# Design review: a nanobody against dinitrogenase iron-molybdenum cofactor biosynthesis protein

The target was the dinitrogenase iron-molybdenum cofactor biosynthesis protein from Thermoproteaceae.

Target sequence: MKLTVIVDSENRVTGPGEGEYILIYEVNGDAVGLIGKEPNPALQAEMHRGLYALRRVKELGADSLIVSEIGRPGFNLAKSLNLKVYIVPEGVSADDAVKMVISGKVNVANAPTHEHGHHEHGLEFR

Starting nanobody, numbered sequentially along the chain: QVQLVESGGGLAKPGGSLRLSCVATGTLSNIIAMGWYRQAPGKDRELVAEIFNTGSTKYADSVKGRFTISRDDAKNAVYLQMSDLKSEDTAVYYCNIDDVRSGRGGISSDDYWGQGTRVTVSS

Here is the predicted structure of the unmutated complex.
Amino acid sequence: MKLTVIVDSENRVTGPGEGEYILIYEVNGDAVGLIGKEPNPALQAEMHRGLYALRRVKELGADSLIVSEIGRPGFNLAKSLNLKVYIVPEGVSADDAVKMVISGKVNVANAPTHEHGHHEHGLEFR
Amino acid sequence: QVQLVESGGGLAKPGGSLRLSCVATGTLSNIIAMGWYRQAPGKDRELVAEIFNTGSTKYADSVKGRFTISRDDAKNAVYLQMSDLKSEDTAVYYCNIDDVRSGRGGISSDDYWGQGTRVTVSS
Repeated sequence: MKLTVIVDSENRVTGPGEGEYILIYEVNGDAVGLIGKEPNPALQAEMHRGLYALRRVKELGADSLIVSEIGRPGFNLAKSLNLKVYIVPEGVSADDAVKMVISGKVNVANAPTHEHGHHEHGLEFR
Repeated sequence: QVQLVESGGGLAKPGGSLRLSCVATGTLSNIIAMGWYRQAPGKDRELVAEIFNTGSTKYADSVKGRFTISRDDAKNAVYLQMSDLKSEDTAVYYCNIDDVRSGRGGISSDDYWGQGTRVTVSS
């Protein structure tokens, strides 16, 4: 299976619109390999940045995505793409995050981490 | 041991073209990224262009639209087509390769650099 992680320049887990890179892991049973890395297209977008990351992850053929957070719009898109989302704390190394997921210490997310986009709702007040 | 052999540097006039080549030899596993960096006298080394094994590319703003990076995985080679050269492109250009090995002990990444090839753009 193909498992992706959104990371900063030090390969630490970030939100889908925040990290500089997409890392691509191949997982076969207990065997894990980093097979690819590329720039996160979210960083070229002005709005809906996390949605660009999710679309690219699916284009890369990923089954799963590891991020530190996901809002309602991103969660809904991930469901429509049949993309499993795993939430791992921000700053965890990508290798450790992958190990946490494949060992079963982290379950597939059933809900977003927050209900509204941080930068896409100019009139949301709470 | 991994060796990077760079070629294609030299003198150019403003508006001219050069093509840099870099071929990697030795024990390599999975080259996830190949790229070109440059260093002008008195300046820090900066990224020029990078190409990933997914086909995605990254360019410095100063070279976008003028330079094109490509790779040939069969030859473990990376190329930089430089067009519309400017005096500010004068620098030593370094080839860089990021090679990743995966195994039961985890994942390791090795970062290899060439010796550099000089590009001089002057009228």

All structures and binding effects described here were computed rather than measured.

## 1. N30L and F52A

N30L with F52A was predicted to be unfavorable for binding, and the starting design remained the template. The variant could not be placed reliably. In the template, CDR1 residue N30 only grazed target L34 and I35, whereas CDR2 residue F52 lay against target Y21, K37, E38 and P39. Removing that broad ring was the likelier cause.

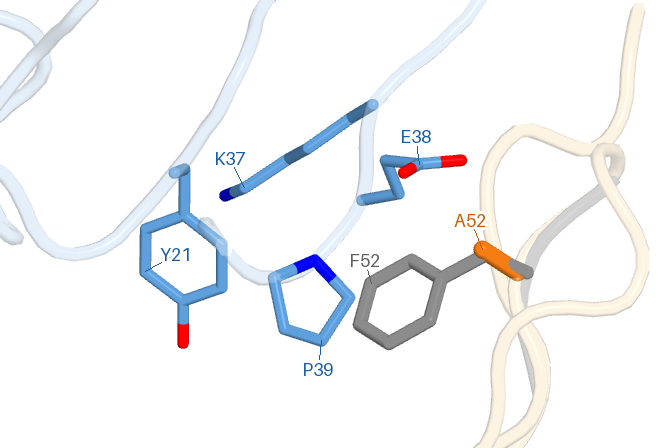
F52A overlaid on the template's pose, with the old side chain gray, the new one orange, and target Y21, K37, E38 and P39 blue. Here and below, any dashes link polar atoms that lie close in one sampled model; the text goes by what most predictions agree on, which may be fewer bonds.

## 2. F52W and T54D

For the F52W and T54D variant, predicted binding showed a large loss relative to the template. No dependable pose emerged. Binder T54 had hydrogen-bonded to target E38 and touched L60, so aspartate probably set one negative charge against another. The bulkier tryptophan may also have fitted poorly.

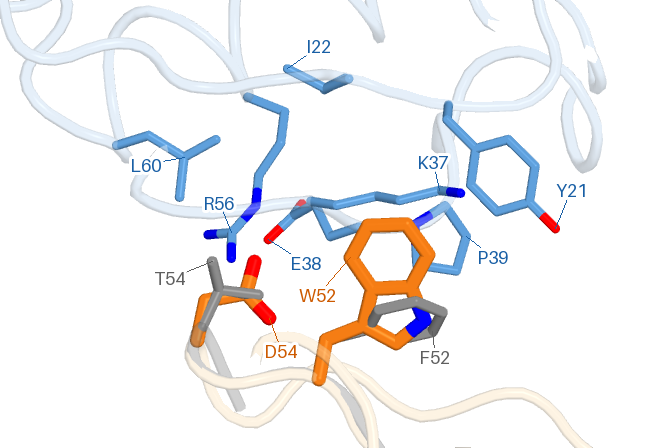
F52W and T54D overlaid on the template's pose, near target Y21, K37, E38, P39 and L60.

## 3. F52R and S102L

Binding-wise, the F52R and S102L variant was predicted to be severely impaired. Its position on the target was uncertain. Arginine put a flexible, positive side chain where the ring had met target K37, plausibly causing repulsion. CDR3 residue S102 had only brushed target V32, G33 and L34.

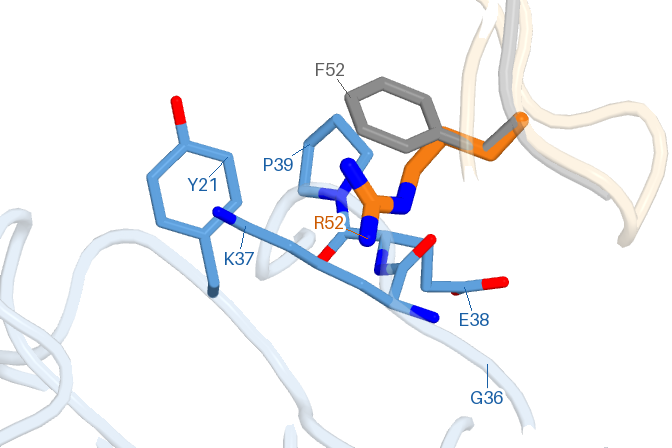
F52R overlaid on the template's pose, beside target Y21, K37, E38 and P39.

## 4. S102L and I107P

S102L with I107P was computed to be unfavorable. CDR3 residue I107 had rested against target Y25, G33 and L34, and proline may have shortened that hydrophobic reach or bent the loop. Without a trustworthy pose, its effect could not be separated from that of the binder's new L102.

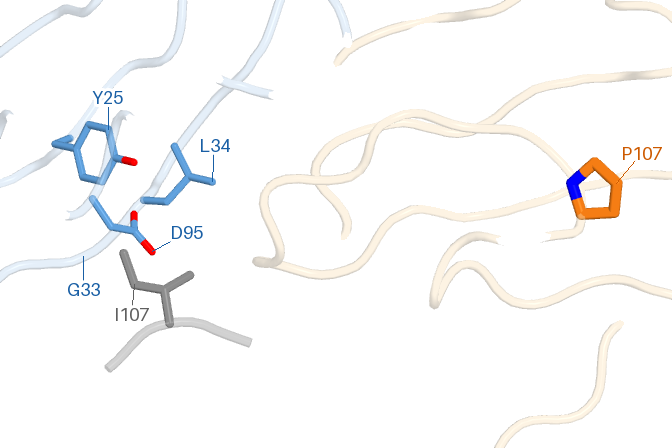
I107P overlaid on the template's pose, with target Y25, G33, L34 and D95.

## 5. V100L and I107P

With V100L and I107P, the modelled result was a loss of binding against the template. Binder V100 and I107 had both touched target L34, and the variant found no convincing placement. A second loss involving I107P cast suspicion on proline, although it was never tried alone.

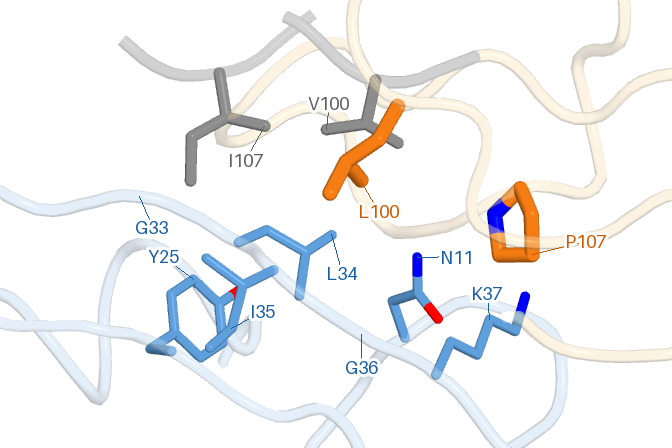
V100L and I107P overlaid on the template's pose, around target Y25, G33 and L34.

## 6. N53L and V100I

Predicted binding of the N53L and V100I variant was greatly impaired. Binder N53 had hydrogen-bonded to the backbone of target I35, which a leucine side chain cannot do. Isoleucine also added bulk beside target L34. Either could have mattered, and the pose was too uncertain to decide.

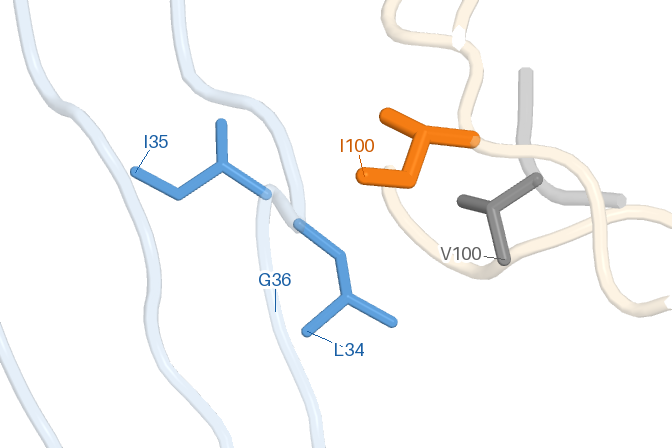
V100I beside target L34, I35 and G36.

## 7. K58R and S102N

K58R with S102N was predicted to be favorable, and this variant became the template. Binder K58 had only skimmed target Y21 and P39. Arginine settled against both, hydrogen-bonded to Y21 and formed a salt bridge with target E20, as suits its broad, charged tip.

Binder N102 met target G33 and hydrogen-bonded to the L34 backbone, while binder E50 gained contact with target Y21. Both substitutions added interactions, so neither earned sole credit.

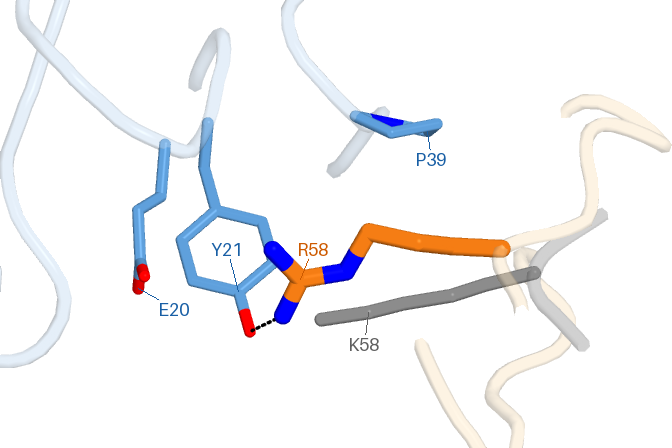
K58R with target E20, Y21 and P39.

## 8. R58I and G105S

For R58I with G105S, computed binding fell far below that of the template. Isoleucine kept contact with target P39 but lost the E20 salt bridge and Y21 hydrogen bond, a plausible cause. Binder G105 had grazed target V32 and K99, while serine made no lasting contact. Binder I32 also parted from target L34 and G36, and binder E50 lost a hydrogen bond to target Y21.

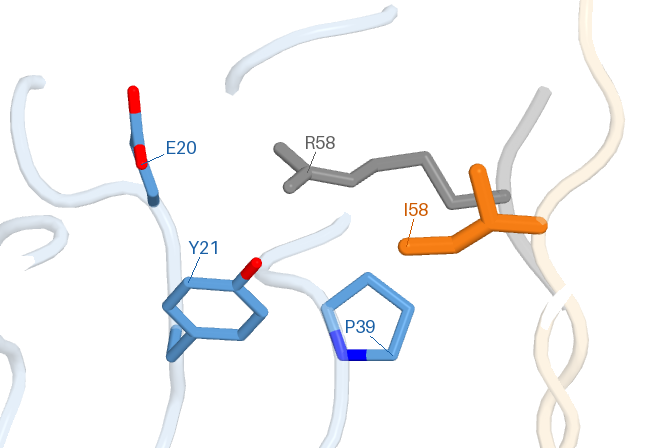
R58I with target E20, Y21 and P39.

## 9. F52Q and S56D

Binding-wise, the F52Q and S56D variant was modelled as strongly impaired. It had no reliable pose. Binder S56 had hydrogen-bonded to target E38 and touched P39, so aspartate probably introduced repulsion from that glutamate. Glutamine meanwhile removed the flat aromatic face at binder position 52.

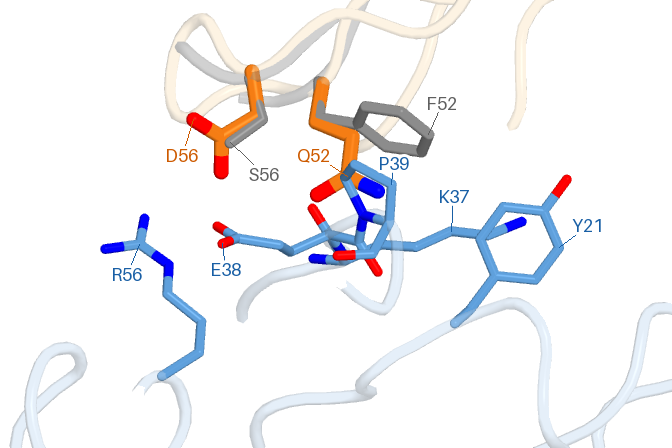
F52Q and S56D overlaid on the template's pose, near target Y21, K37, E38, P39 and R56.

## 10. F52Y, D98E and S108T

F52Y, D98E and S108T together were predicted to be favorable, and all were carried forward. Binder Y52 kept a ring against target K37, E38 and P39, though not Y21. Binder E98 preserved the salt bridge to target K37, and T108, like the serine before it, made no stable contact.

The contacts did not explain the gain. The binder's I32 and E50 interactions lost in variant 8 vanished here too, suggesting that they were dispensable.

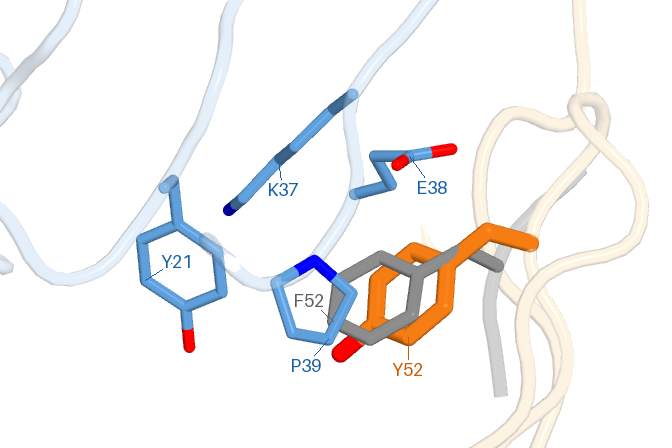
F52Y with target Y21, K37, E38 and P39.

## 11. R58F, N102H and G106V

The R58F, N102H and G106V variant gave a large predicted loss of binding relative to the template. It could not be positioned with confidence. Phenylalanine lacked the charge to pair with target E20, and histidine was bulkier beside target G33. Binder G106 had made no persistent contact, but valine may have restricted the loop.

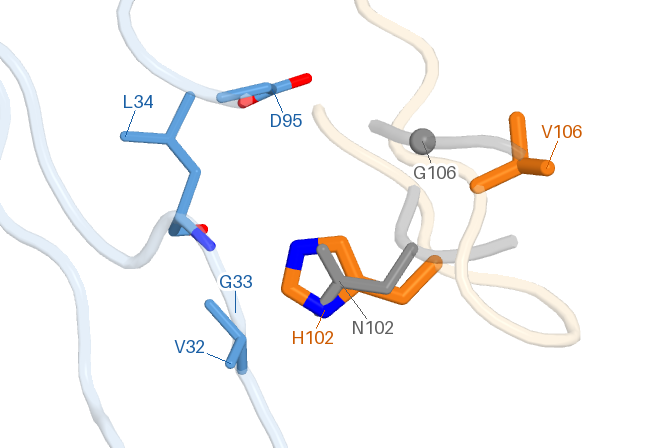
N102H and G106V near target V32, G33, L34 and D95.

## 12. Y52V, N53H and E98V

Binding of the Y52V, N53H and E98V variant was expected to be heavily impaired. The substitutions removed the ring over target K37, E38 and P39, the amide bonded to the target's I35 backbone, and the acid paired with K37. No credible pose remained, perhaps because neighboring anchors were disturbed together.

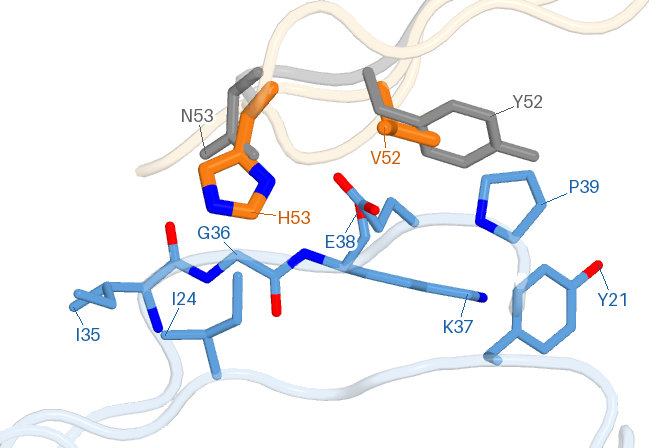
Y52V and N53H overlaid on the template's pose, along target Y21, I35, K37, E38 and P39.

## 13. Y52W and V100Y

Y52W with V100Y was computed to be highly unfavorable. Tryptophan kept the tyrosine's contacts and added target Y21, while binder Y100 retained target L34 and hydrogen-bonded to K37. However, binder S56 lost its hydrogen bond to target E38, and binder R58 its salt bridge to target E20. The larger rings may have gained local contact at the expense of overall fit.

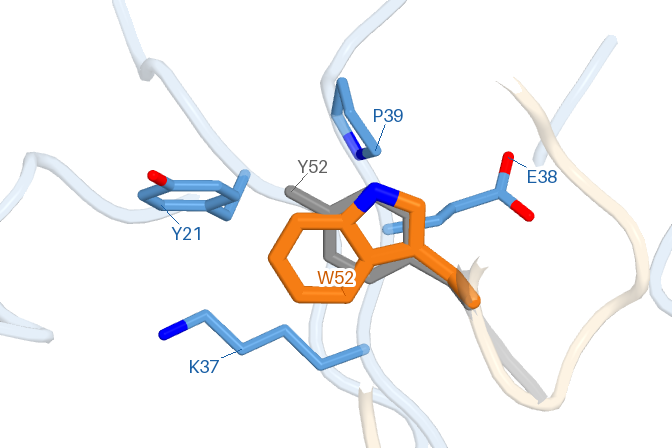
Y52W with target Y21, K37, E38 and P39.

## 14. I32V and Y52M

For I32V with Y52M, the predicted result was a steep loss of binding against the template. Binder V32 still touched target K37, whereas methionine gained target Y21 and gave up E38. Binder T54 and S56 lost packing against target L60 and E38, respectively, and binder R58 lost its salt bridge. A rigid ring may have helped seat this whole stretch.

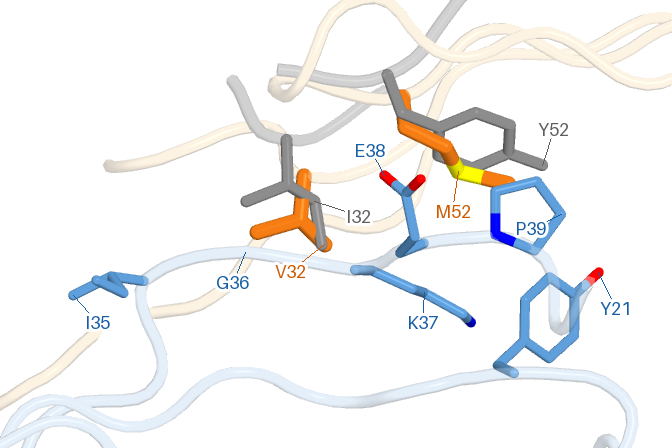
I32V and Y52M near target Y21, I35, K37, E38 and P39.

## 15. A33M and S109F

Binding-wise, the A33M and S109F variant was predicted to be improved, and it became the template. Binder S109 had made no steady contact, but phenylalanine reached target L34, a natural hydrophobic partner. Binder position 33 did not engage the target before or after, so F109 was the likelier contributor, although an indirect effect of methionine remained possible. The gain came despite binder S56 losing its hydrogen bond to target E38.

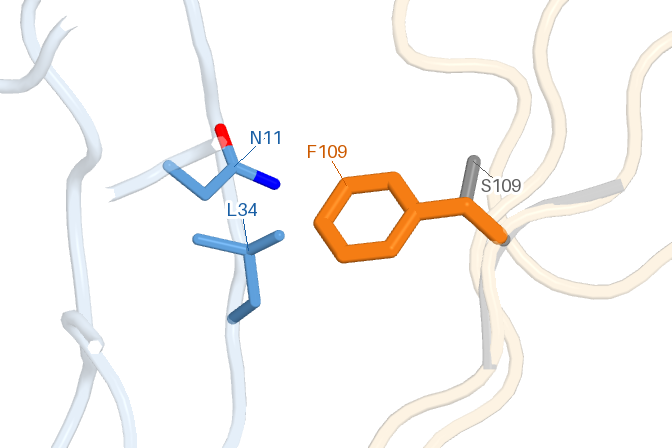
S109F with target N11 and L34.

## 16. V100P, I107V and F109Y

V100P, I107V and F109Y together were modelled as unfavorable. Proline scarcely reached target L34, and binder V107 exchanged packing against target Y25 and L34 for a backbone hydrogen bond to target D95. Binder Y109 kept L34 and hydrogen-bonded to target K37. The new polar bonds apparently did not repay the thinner hydrophobic cover.

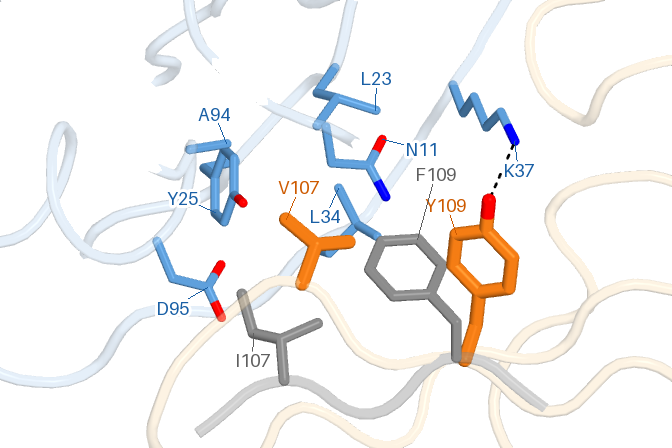
I107V and F109Y, with the template overlaid on the variant's pose, near target Y25, L34, K37 and D95.

## 17. N30L and I32V

With N30L and I32V, predicted binding showed a gain over the template, and both were kept. Binder N30, by then hydrogen-bonded to the backbone of target I35, gave way to a leucine lying against that hydrophobic residue. Binder V32 preserved contact with target K37. Binder N53 gained a hydrogen bond to the K37 backbone, the backbone of binder I107 bonded to target D95, and binder F109 reached target N11.

Both substitutions had appeared in losing variants 1 and 14, one in each, which pointed to their partners at position 52 as the cause, although the templates differed.

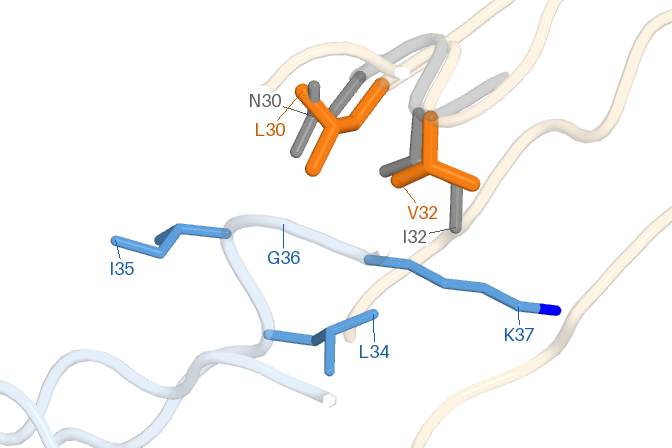
N30L and I32V along target L34, I35, G36 and K37.

## The resulting design and what the predictions favored

Variant 17 was the best overall, with a confidently modelled interface and far better predicted binding than the start. It carried N30L, I32V, A33M, F52Y, K58R, D98E, S102N, S108T and S109F.

Final sequence: QVQLVESGGGLAKPGGSLRLSCVATGTLSLIVMMGWYRQAPGKDRELVAEIYNTGSTRYADSVKGRFTISRDDAKNAVYLQMSDLKSEDTAVYYCNIEDVRNGRGGITFDDYWGQGTRVTVSS

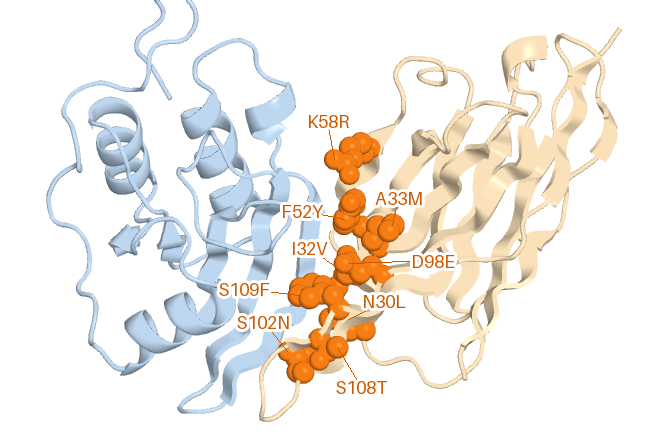
The whole final complex, with the target pale blue, the binder pale orange and side chains that differ from the start as orange spheres.

The predictions favored a binder that followed the target strand from G33 to P39. At one end, they preferred phenylalanine or tyrosine at binder position 52, over target Y21, K37, E38 and P39. Around that ring, they favored the N53 amide for bonding to the target backbone, small hydroxyl residues at 54 and 56 beside target E38, and an acid at 98 for target K37. Arginine suited position 58, although the final model showed only its contact with target P39.

Toward the other end, they favored hydrophobic cover of target L34 by binder V100, I107 and F109, with binder N102 bonding to its backbone. Aliphatic residues at binder positions 30 and 32 met target I35 and K37.

The predictions argued against acids near target E38, tryptophan or nonaromatic residues at binder position 52, hydrophobic replacements at 58, and proline at 100 or 107. Because every variant combined substitutions, each of these preferences remained an inference.